User: How can a nanobody grip a helical surface crowded with acidic side chains, where burying an unpartnered carboxylate is costly and hydrophobic patches are small? The target is a ribbon-helix-helix domain antitoxin from a Eubacteriales toxin-antitoxin system.

Target: MVKDAYDMFFKNISMQFHDDSLVNALVEDAEELAKYGEKRVALENFLENVLANEVTISKEAVTLAEKAFSDAPNDYDIEIINELKKTDVT

Starting nanobody: QVQLVESGGGLVQAGGSLRLSCAASGRTYTINRYGWFRQAPGKEREFVAVVGVVFGRTDYAHSVKGRFTISRDNAKNTVYLQMNSLKPEDTAVYYCAVALYRYDPYYFDYWGQGTQVTVSS

Predicted structure:
């Protein structure tokens, strides 16, 4: 996974959702996963929860997530990114 | 931590229908998928149905395909099992379960206490 893009992704999320209690909880869960597991798993879990809870993240955030996965693409991560692109209308 | 409460079980005659409900509370925003399992007396717990939260994809045990339908109400953190054309062999305690991760499609982190379904002939 591209680690610079991963870090920039979560910085973008933090800036956009500074006081959002739901998103903060999702970030904390992803940080815990990254601490005891792989960062790819943490990013996948965060994006799944974004979709499941109908959180709209910016186009820039979606691009950073796509770049973070770009060194080892798989069908599931591509499917997640494609779904995020549908919800990033604004 | 997620808590699960099943309801809707009971006694029904063969050929009848029941609708089970499972209400999730607690950290429900982390749920990846909901599942239903059942355990008949003297048998191991067996998979019945699963639904994913993200894409809404479902899967069923062969023994219940075409008769049972799993569905979810996003607004209420509730999953349902519609059971039609019930048979005596469907008699079991039915458990709701949730998973936080997609790694093992049949691994579930939290379980309800179960609701009894009894199908009489």
């Amino acid at each position: 996974m591209v680690k610079d893009a991963y870090d920039m992704f979560f910085k973008n999320i933090s800036m956009q959702f500074h006081d959002d209690s739901l998103v903060n909880a999702l970030v904390e869960d992803a940080e815990e996963l990254a601490k005891y597991g792989e960062k790819r798993v943490a990013l996948e879990n965060f994006l799944e929860n974004v979709l499941a809870n109908e959180v709209t993240i910016s186009k820039e955030a979606v691009t950073l997530a796509e770049k973070a996965f770009s060194d080892a693409p798989n069908d599931y991560d591509i499917e997640i990114i494609n779904e995020l692109k549908k919800t990033d209308v604004t | 931590q997620v808590q699960l409460v099943e309801s809707g079980g009971g006694l029904v005659q063969a050929g009848g229908s029941l609708r089970l409900s499972c209400a999730a509370s607690g950290r429900t925003y982390t749920i990846n998928r909901y599942g239903w399992f059942r355990q008949a007396p003297g048998k191991e717990r067996e998979f019945v149905a699963v639904v994913g939260v993200v894409f809404g994809r479902t899967d069923y045990a062969h023994s219940v395909k075409g008769r049972f339908t799993i569905s979810r109400d996003n607004a209420k953190n509730t999953v349902y099992l519609q059971m039609n054309s019930l048979k005596p062999e469907d008699t079991a305690v039915y458990y709701c379960a949730v998973a936080l991760y997609r790694y093992d499609p049949y691994y579930f982190d939290y379980w309800g206490q179960g609701t009894q379904v009894t199908v009489s002939s």

Model: It starts by pairing arginines with acids and laying hydrophobic side chains against the helices. All structures and binding effects here are predicted by computation, not measured in a laboratory. Numbering is sequential along each chain, without an antibody scheme, and residues are the binder's unless assigned to the target.

User: What does Y103→R do in CDR3?

Model: The swap is predicted to be harmless but brings no gain. Tyrosine rests against target V41, whereas arginine finds no lasting partner. The starting design remains the incumbent, the best so far.

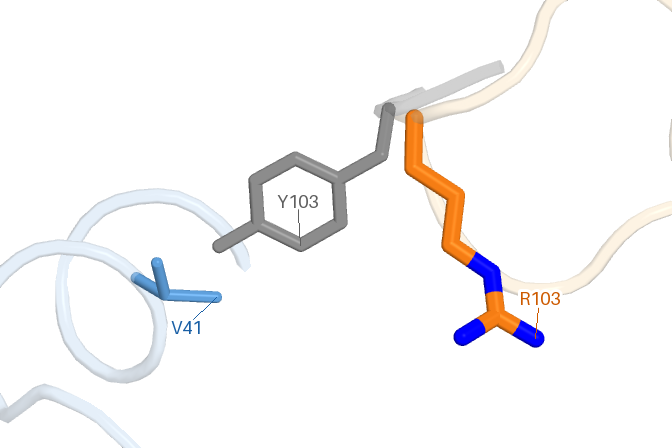
Y103→R beside target V41, with the old side chain gray, the new one orange and the target residue blue. Here and below, any dashes link polar atoms that lie close in one sampled model; the description keeps to bonds found in a majority of the models.

User: What about R27→Y, Y29→Q and V54→E together?

Model: This mutant is computed to be unfavorable and is dropped. It cannot be placed reliably. Previously R27 paired with target D29, Y29 covered target L22, A25 and L26, and V54 met target E48 and L51. Lost pairing, lost packing or acid repulsion could each contribute.

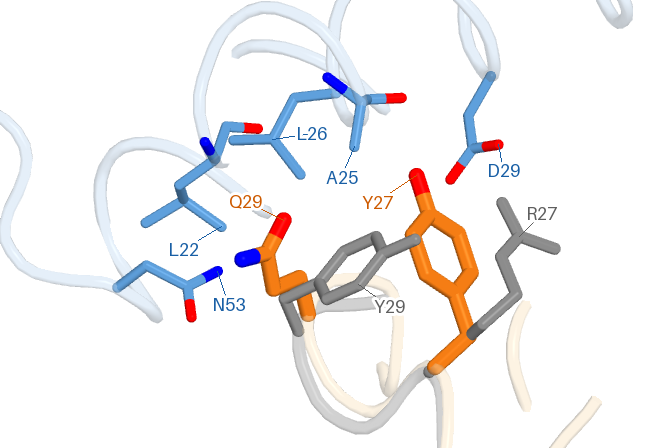
Y29→Q and R27→Y, laid onto the earlier pose, near target L22, A25, L26, D29 and N53.

User: And N32→K in CDR1?

Model: The modelled interface improves, making this the incumbent. Asparagine only grazes target E48, while lysine lies against it and hydrogen-bonds to target N49, probably thanks to its longer reach.

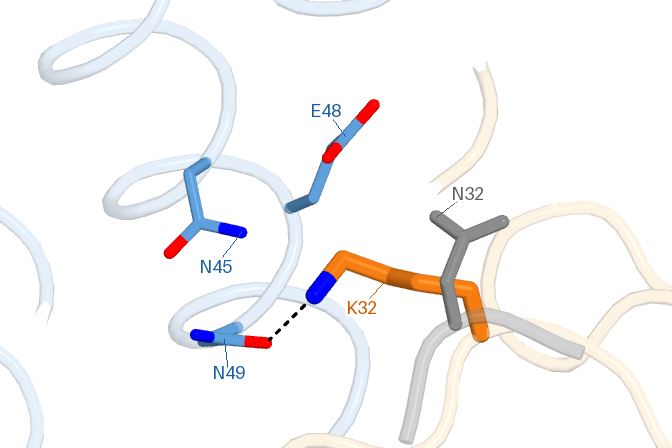
N32→K with target N45, E48 and N49.

User: How does R102→D fare?

Model: It is predicted to be harmful, so arginine stays. R102 forms a salt bridge with target E48 and both leans on and hydrogen-bonds to target Y76. The mutant's pose is uncertain, but aspartate could not preserve that salt bridge.

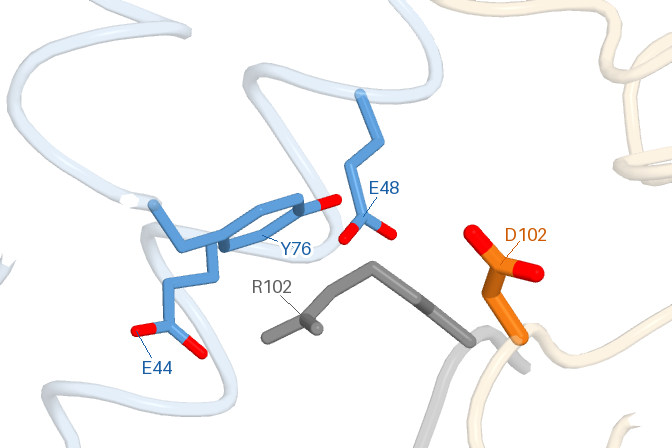
R102→D with target E44, E48 and Y76.

User: What happens with Y29→W, I31→V and F55→N?

Model: The modelled interface deteriorates sharply, leaving no dependable pose, and the mutant is discarded. Tryptophan may crowd the leucine patch that Y29 covers, and asparagine lacks the ring F55 lays against target E79 and E83. I31 has no regular contact. The effects cannot be separated.

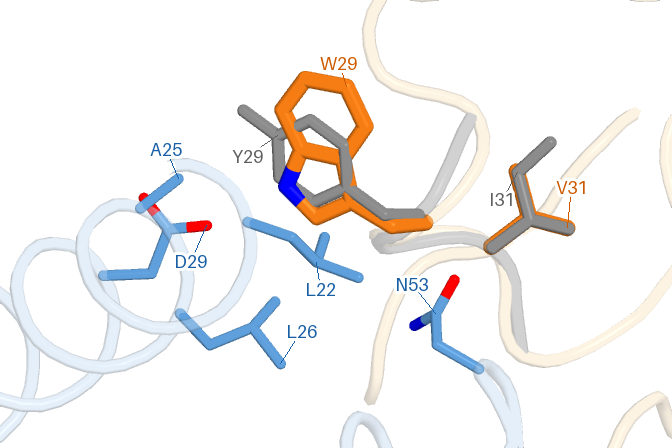
Y29→W and I31→V, laid onto the earlier pose, near target L22, A25 and L26.

User: What does Y103→R do with K32 present?

Model: It is computed to be neutral and is not kept. Here tyrosine has no stable partner and arginine reaches target V41, a contact apparently worth little.

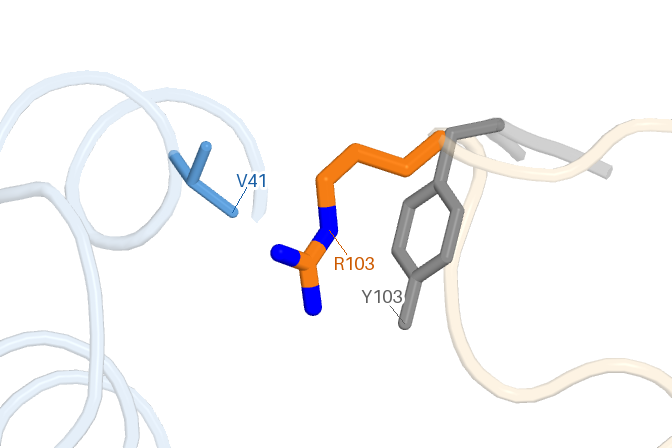
Y103→R next to target V41.

User: How about I31→T, V54→I and R102→Y?

Model: The set is predicted to be very harmful, and the incumbent stands. No trustworthy pose emerges. Tyrosine cannot replace the salt bridge from R102 to target E48, though the changes at 31 and 54 may also matter.

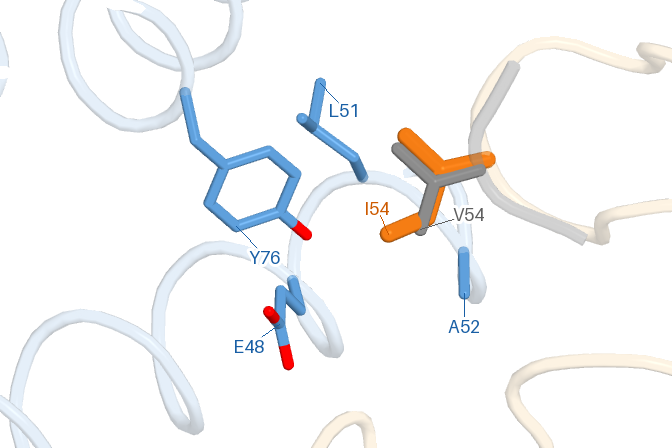
V54→I with target E48, L51, A52 and Y76.

User: And V54→I, R102→D and Y103→R?

Model: This combination is computed to be favorable, and all three swaps carry forward. I54 adds target A52 to valine's contacts, and K32 settles against target N49 and A52. D102 lies against target E48 without the old salt bridge, while R103 pairs with target E44 and takes over the packing against target Y76. Since R102→D alone hurts and Y103→R alone is neutral, the swaps seem interdependent, perhaps because arginine's job moves one position along.

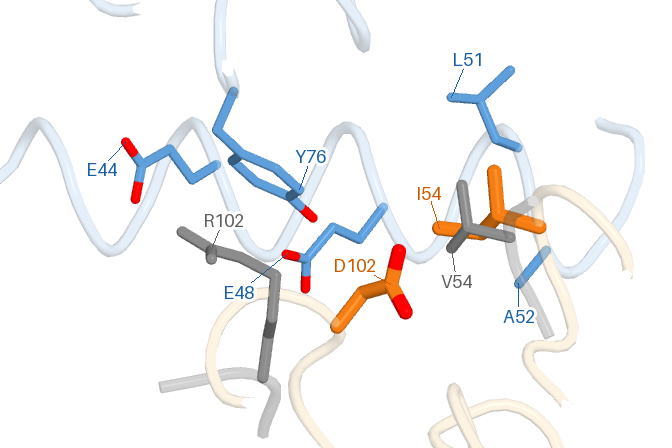
V54→I and R102→D with target E44, E48, L51, A52 and Y76.

User: What does L100→E change?

Model: The modelled interface is about as good as before, so leucine stays. It only brushes target N45 and E48, and glutamate makes no persistent contact, suggesting this side chain contributes little.

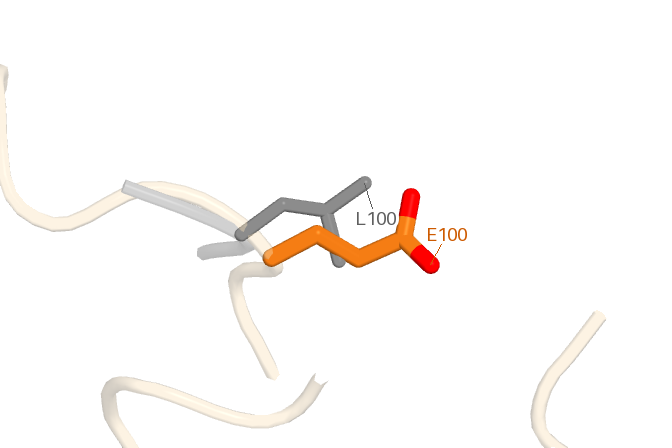
L100→E, with no target residue close enough to draw.

User: What about R57→H, Y101→I and D102→P?

Model: They are computed to be strongly unfavorable and are rejected. The salt bridge from R57 to target E79 fades to a touch, position 101 leaves target N45, and proline scarcely reaches target E48. K32 and I54 also lose their recently gained packing, so the disturbance appears to spread.

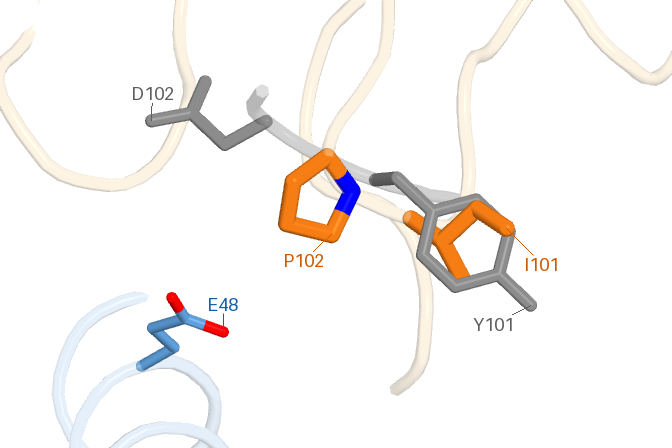
D102→P and Y101→I near target E48, with the old binder laid onto the new pose.

User: And K32→V?

Model: Valine is predicted to be very harmful, so K32 remains. Lysine spans target E48, N49 and A52, while the mutant has no reliable placement. A short, beta-branched side chain may fail to reach that surface.

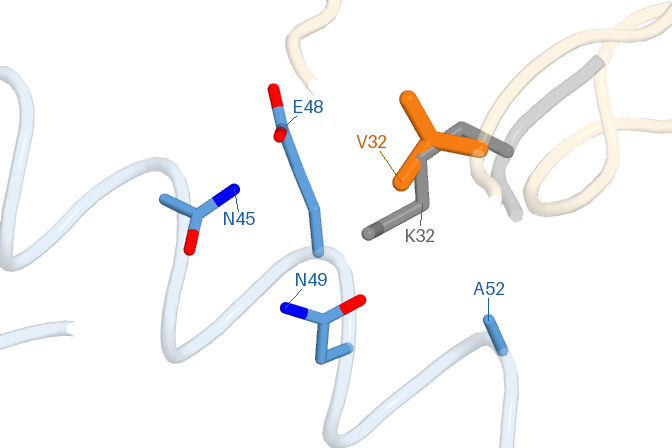
K32→V with target N45, E48, N49 and A52.

User: What if K32→N, D102→R and R103→Y restore the original residues?

Model: The modelled interface deteriorates greatly, and the incumbent holds. The pose becomes uncertain. The swaps remove the side chains that hydrogen-bond to target N49 and pair with target E44, and I54 apparently cannot sustain the gains by itself.

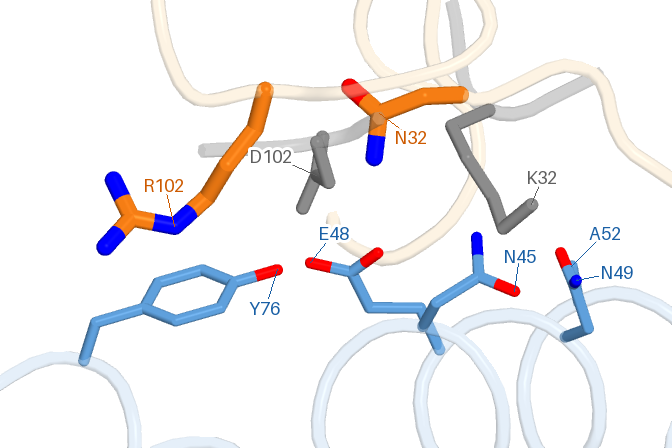
K32→N and D102→R with target E48, N49, A52 and Y76.

User: How does Y101→R fare?

Model: It is predicted to be very helpful and joins the incumbent. Tyrosine rests on target N45, whereas arginine only skims target V41, N45 and E48, and D102 gains packing and a hydrogen bond with target Y76. These contacts hardly explain so large a gain; attraction to the acidic surface may contribute.

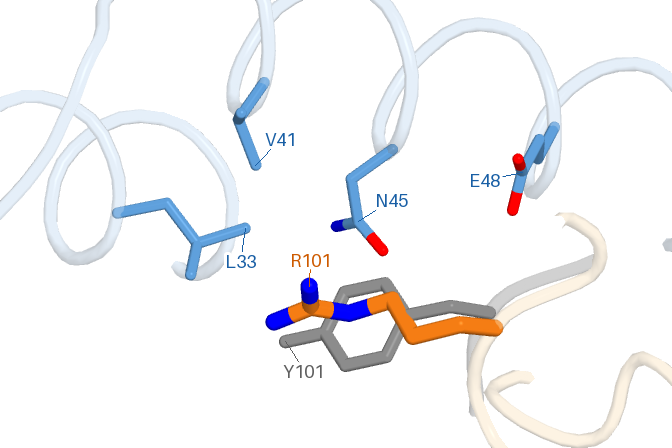
Y101→R with target L33, V41, N45 and E48.

User: And K32→L?

Model: Leucine is computed to be favorable and is adopted. Of lysine's partners it keeps only target E48. The L100 backbone gains a hydrogen bond to target N45, while D102 loses its packing against target E48 and its hold on target Y76. The contacts give no clear explanation, but lysine's charge is evidently dispensable. Given asparagine and valine, a longer nonpolar stretch may be what counts.

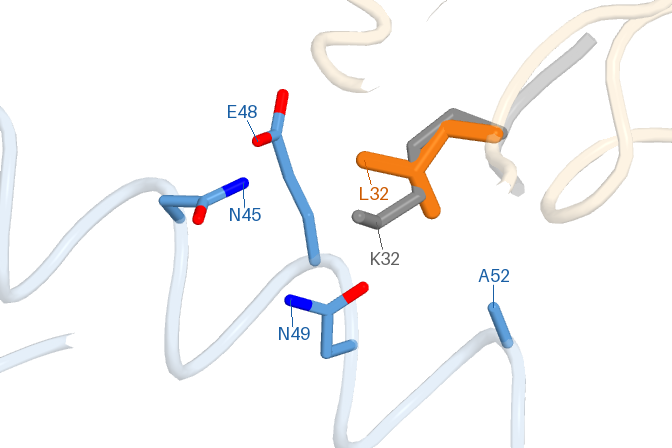
K32→L with target N45, E48, N49 and A52.

User: What about R27→E, F55→Y and R103→L?

Model: The modelled interface deteriorates severely, so none is kept. The pose shifts and all three positions disengage, losing salt bridges to target D29 and E44 and packing against target Y76, E79 and E83. The D102 backbone also loses a hydrogen bond to target E48. Reduced positive charge is a plausible cause, but no swap is isolated.

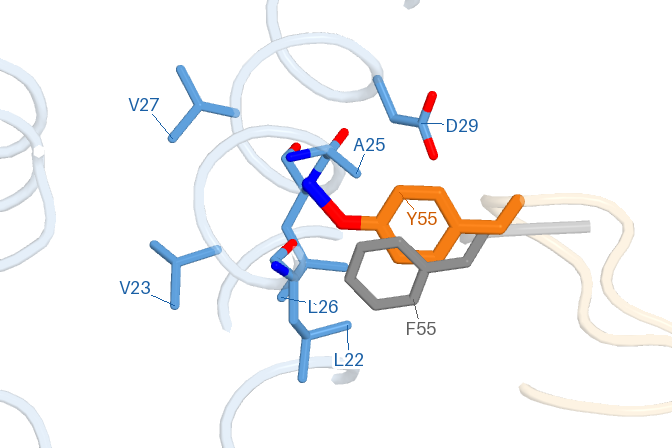
F55→Y near target L22, V23, A25, L26, V27 and D29, with the old binder laid onto the new pose.

User: What does I54→P do in CDR2?

Model: Proline is computed to be highly unfavorable, and isoleucine stays. Contact with target E48 and L51 survives, but target A52 is lost, although L32 gains target N49. Proline's constrained backbone may also distort the loop.

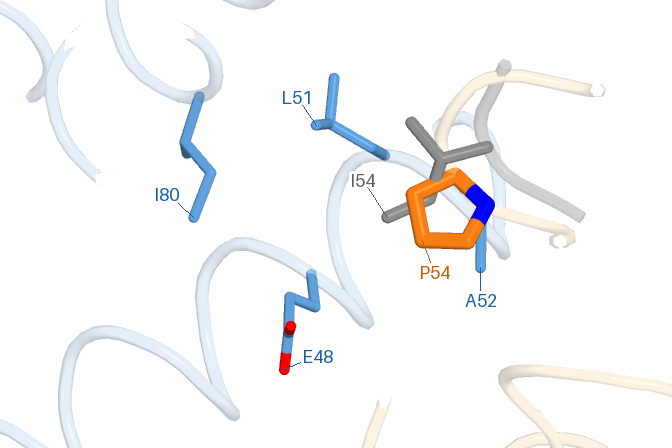
I54→P with target E48, L51, A52 and I80.

User: And D102→F?

Model: This mutant is predicted to be very harmful and is set aside. The backbone hydrogen bond to target E48 gives way to ring packing against target Y76. The bulky ring may pull the loop out of position.

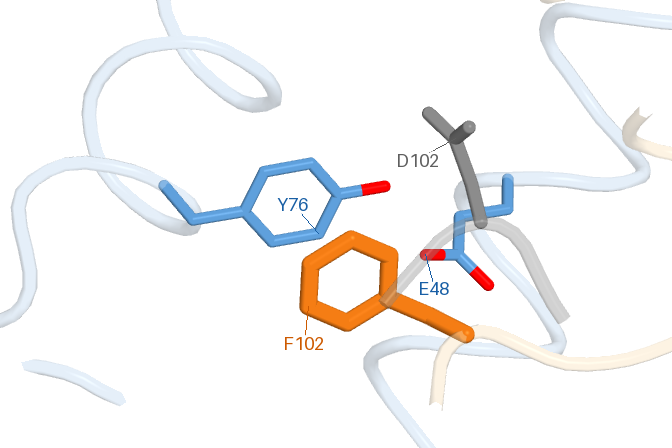
D102→F near target E48 and Y76, with the old binder laid onto the new pose.

User: Which design comes out best overall?

Model: The one carrying N32→L, V54→I, Y101→R, R102→D and Y103→R, computed to be far more favorable than the start: QVQLVESGGGLVQAGGSLRLSCAASGRTYTILRYGWFRQAPGKEREFVAVVGVIFGRTDYAHSVKGRFTISRDNAKNTVYLQMNSLKPEDTAVYYCAVALRDRDPYYFDYWGQGTQVTVSS

In its confidently modelled interface, R101 forms salt bridges with target E44 and E48.

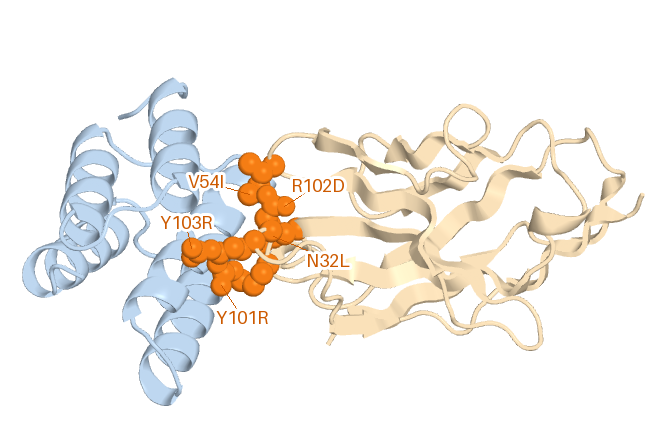
The final complex, with the target pale blue, the binder pale orange and side chains that differ from the start as orange spheres.

User: So what does this target want from a binder?

Model: The predictions favor arginines at 101 and 103, facing target E44 and E48, with aspartate between them at 102, its backbone bonded to target E48. They also favor leucine at 32 against target E48, and isoleucine at 54 over target L51 and A52. Around these, R27 and R57 pair with target D29 and E79, Y29 covers the leucine patch, and F55 lies on target E79 and E83, though these four are only ever swapped in groups.

The predictions disfavor valine at 32, proline at 54, phenylalanine at 102, and removing arginines without a nearby replacement. Placement seems to matter more than net charge: even on this acidic surface, leucine outdoes lysine at 32.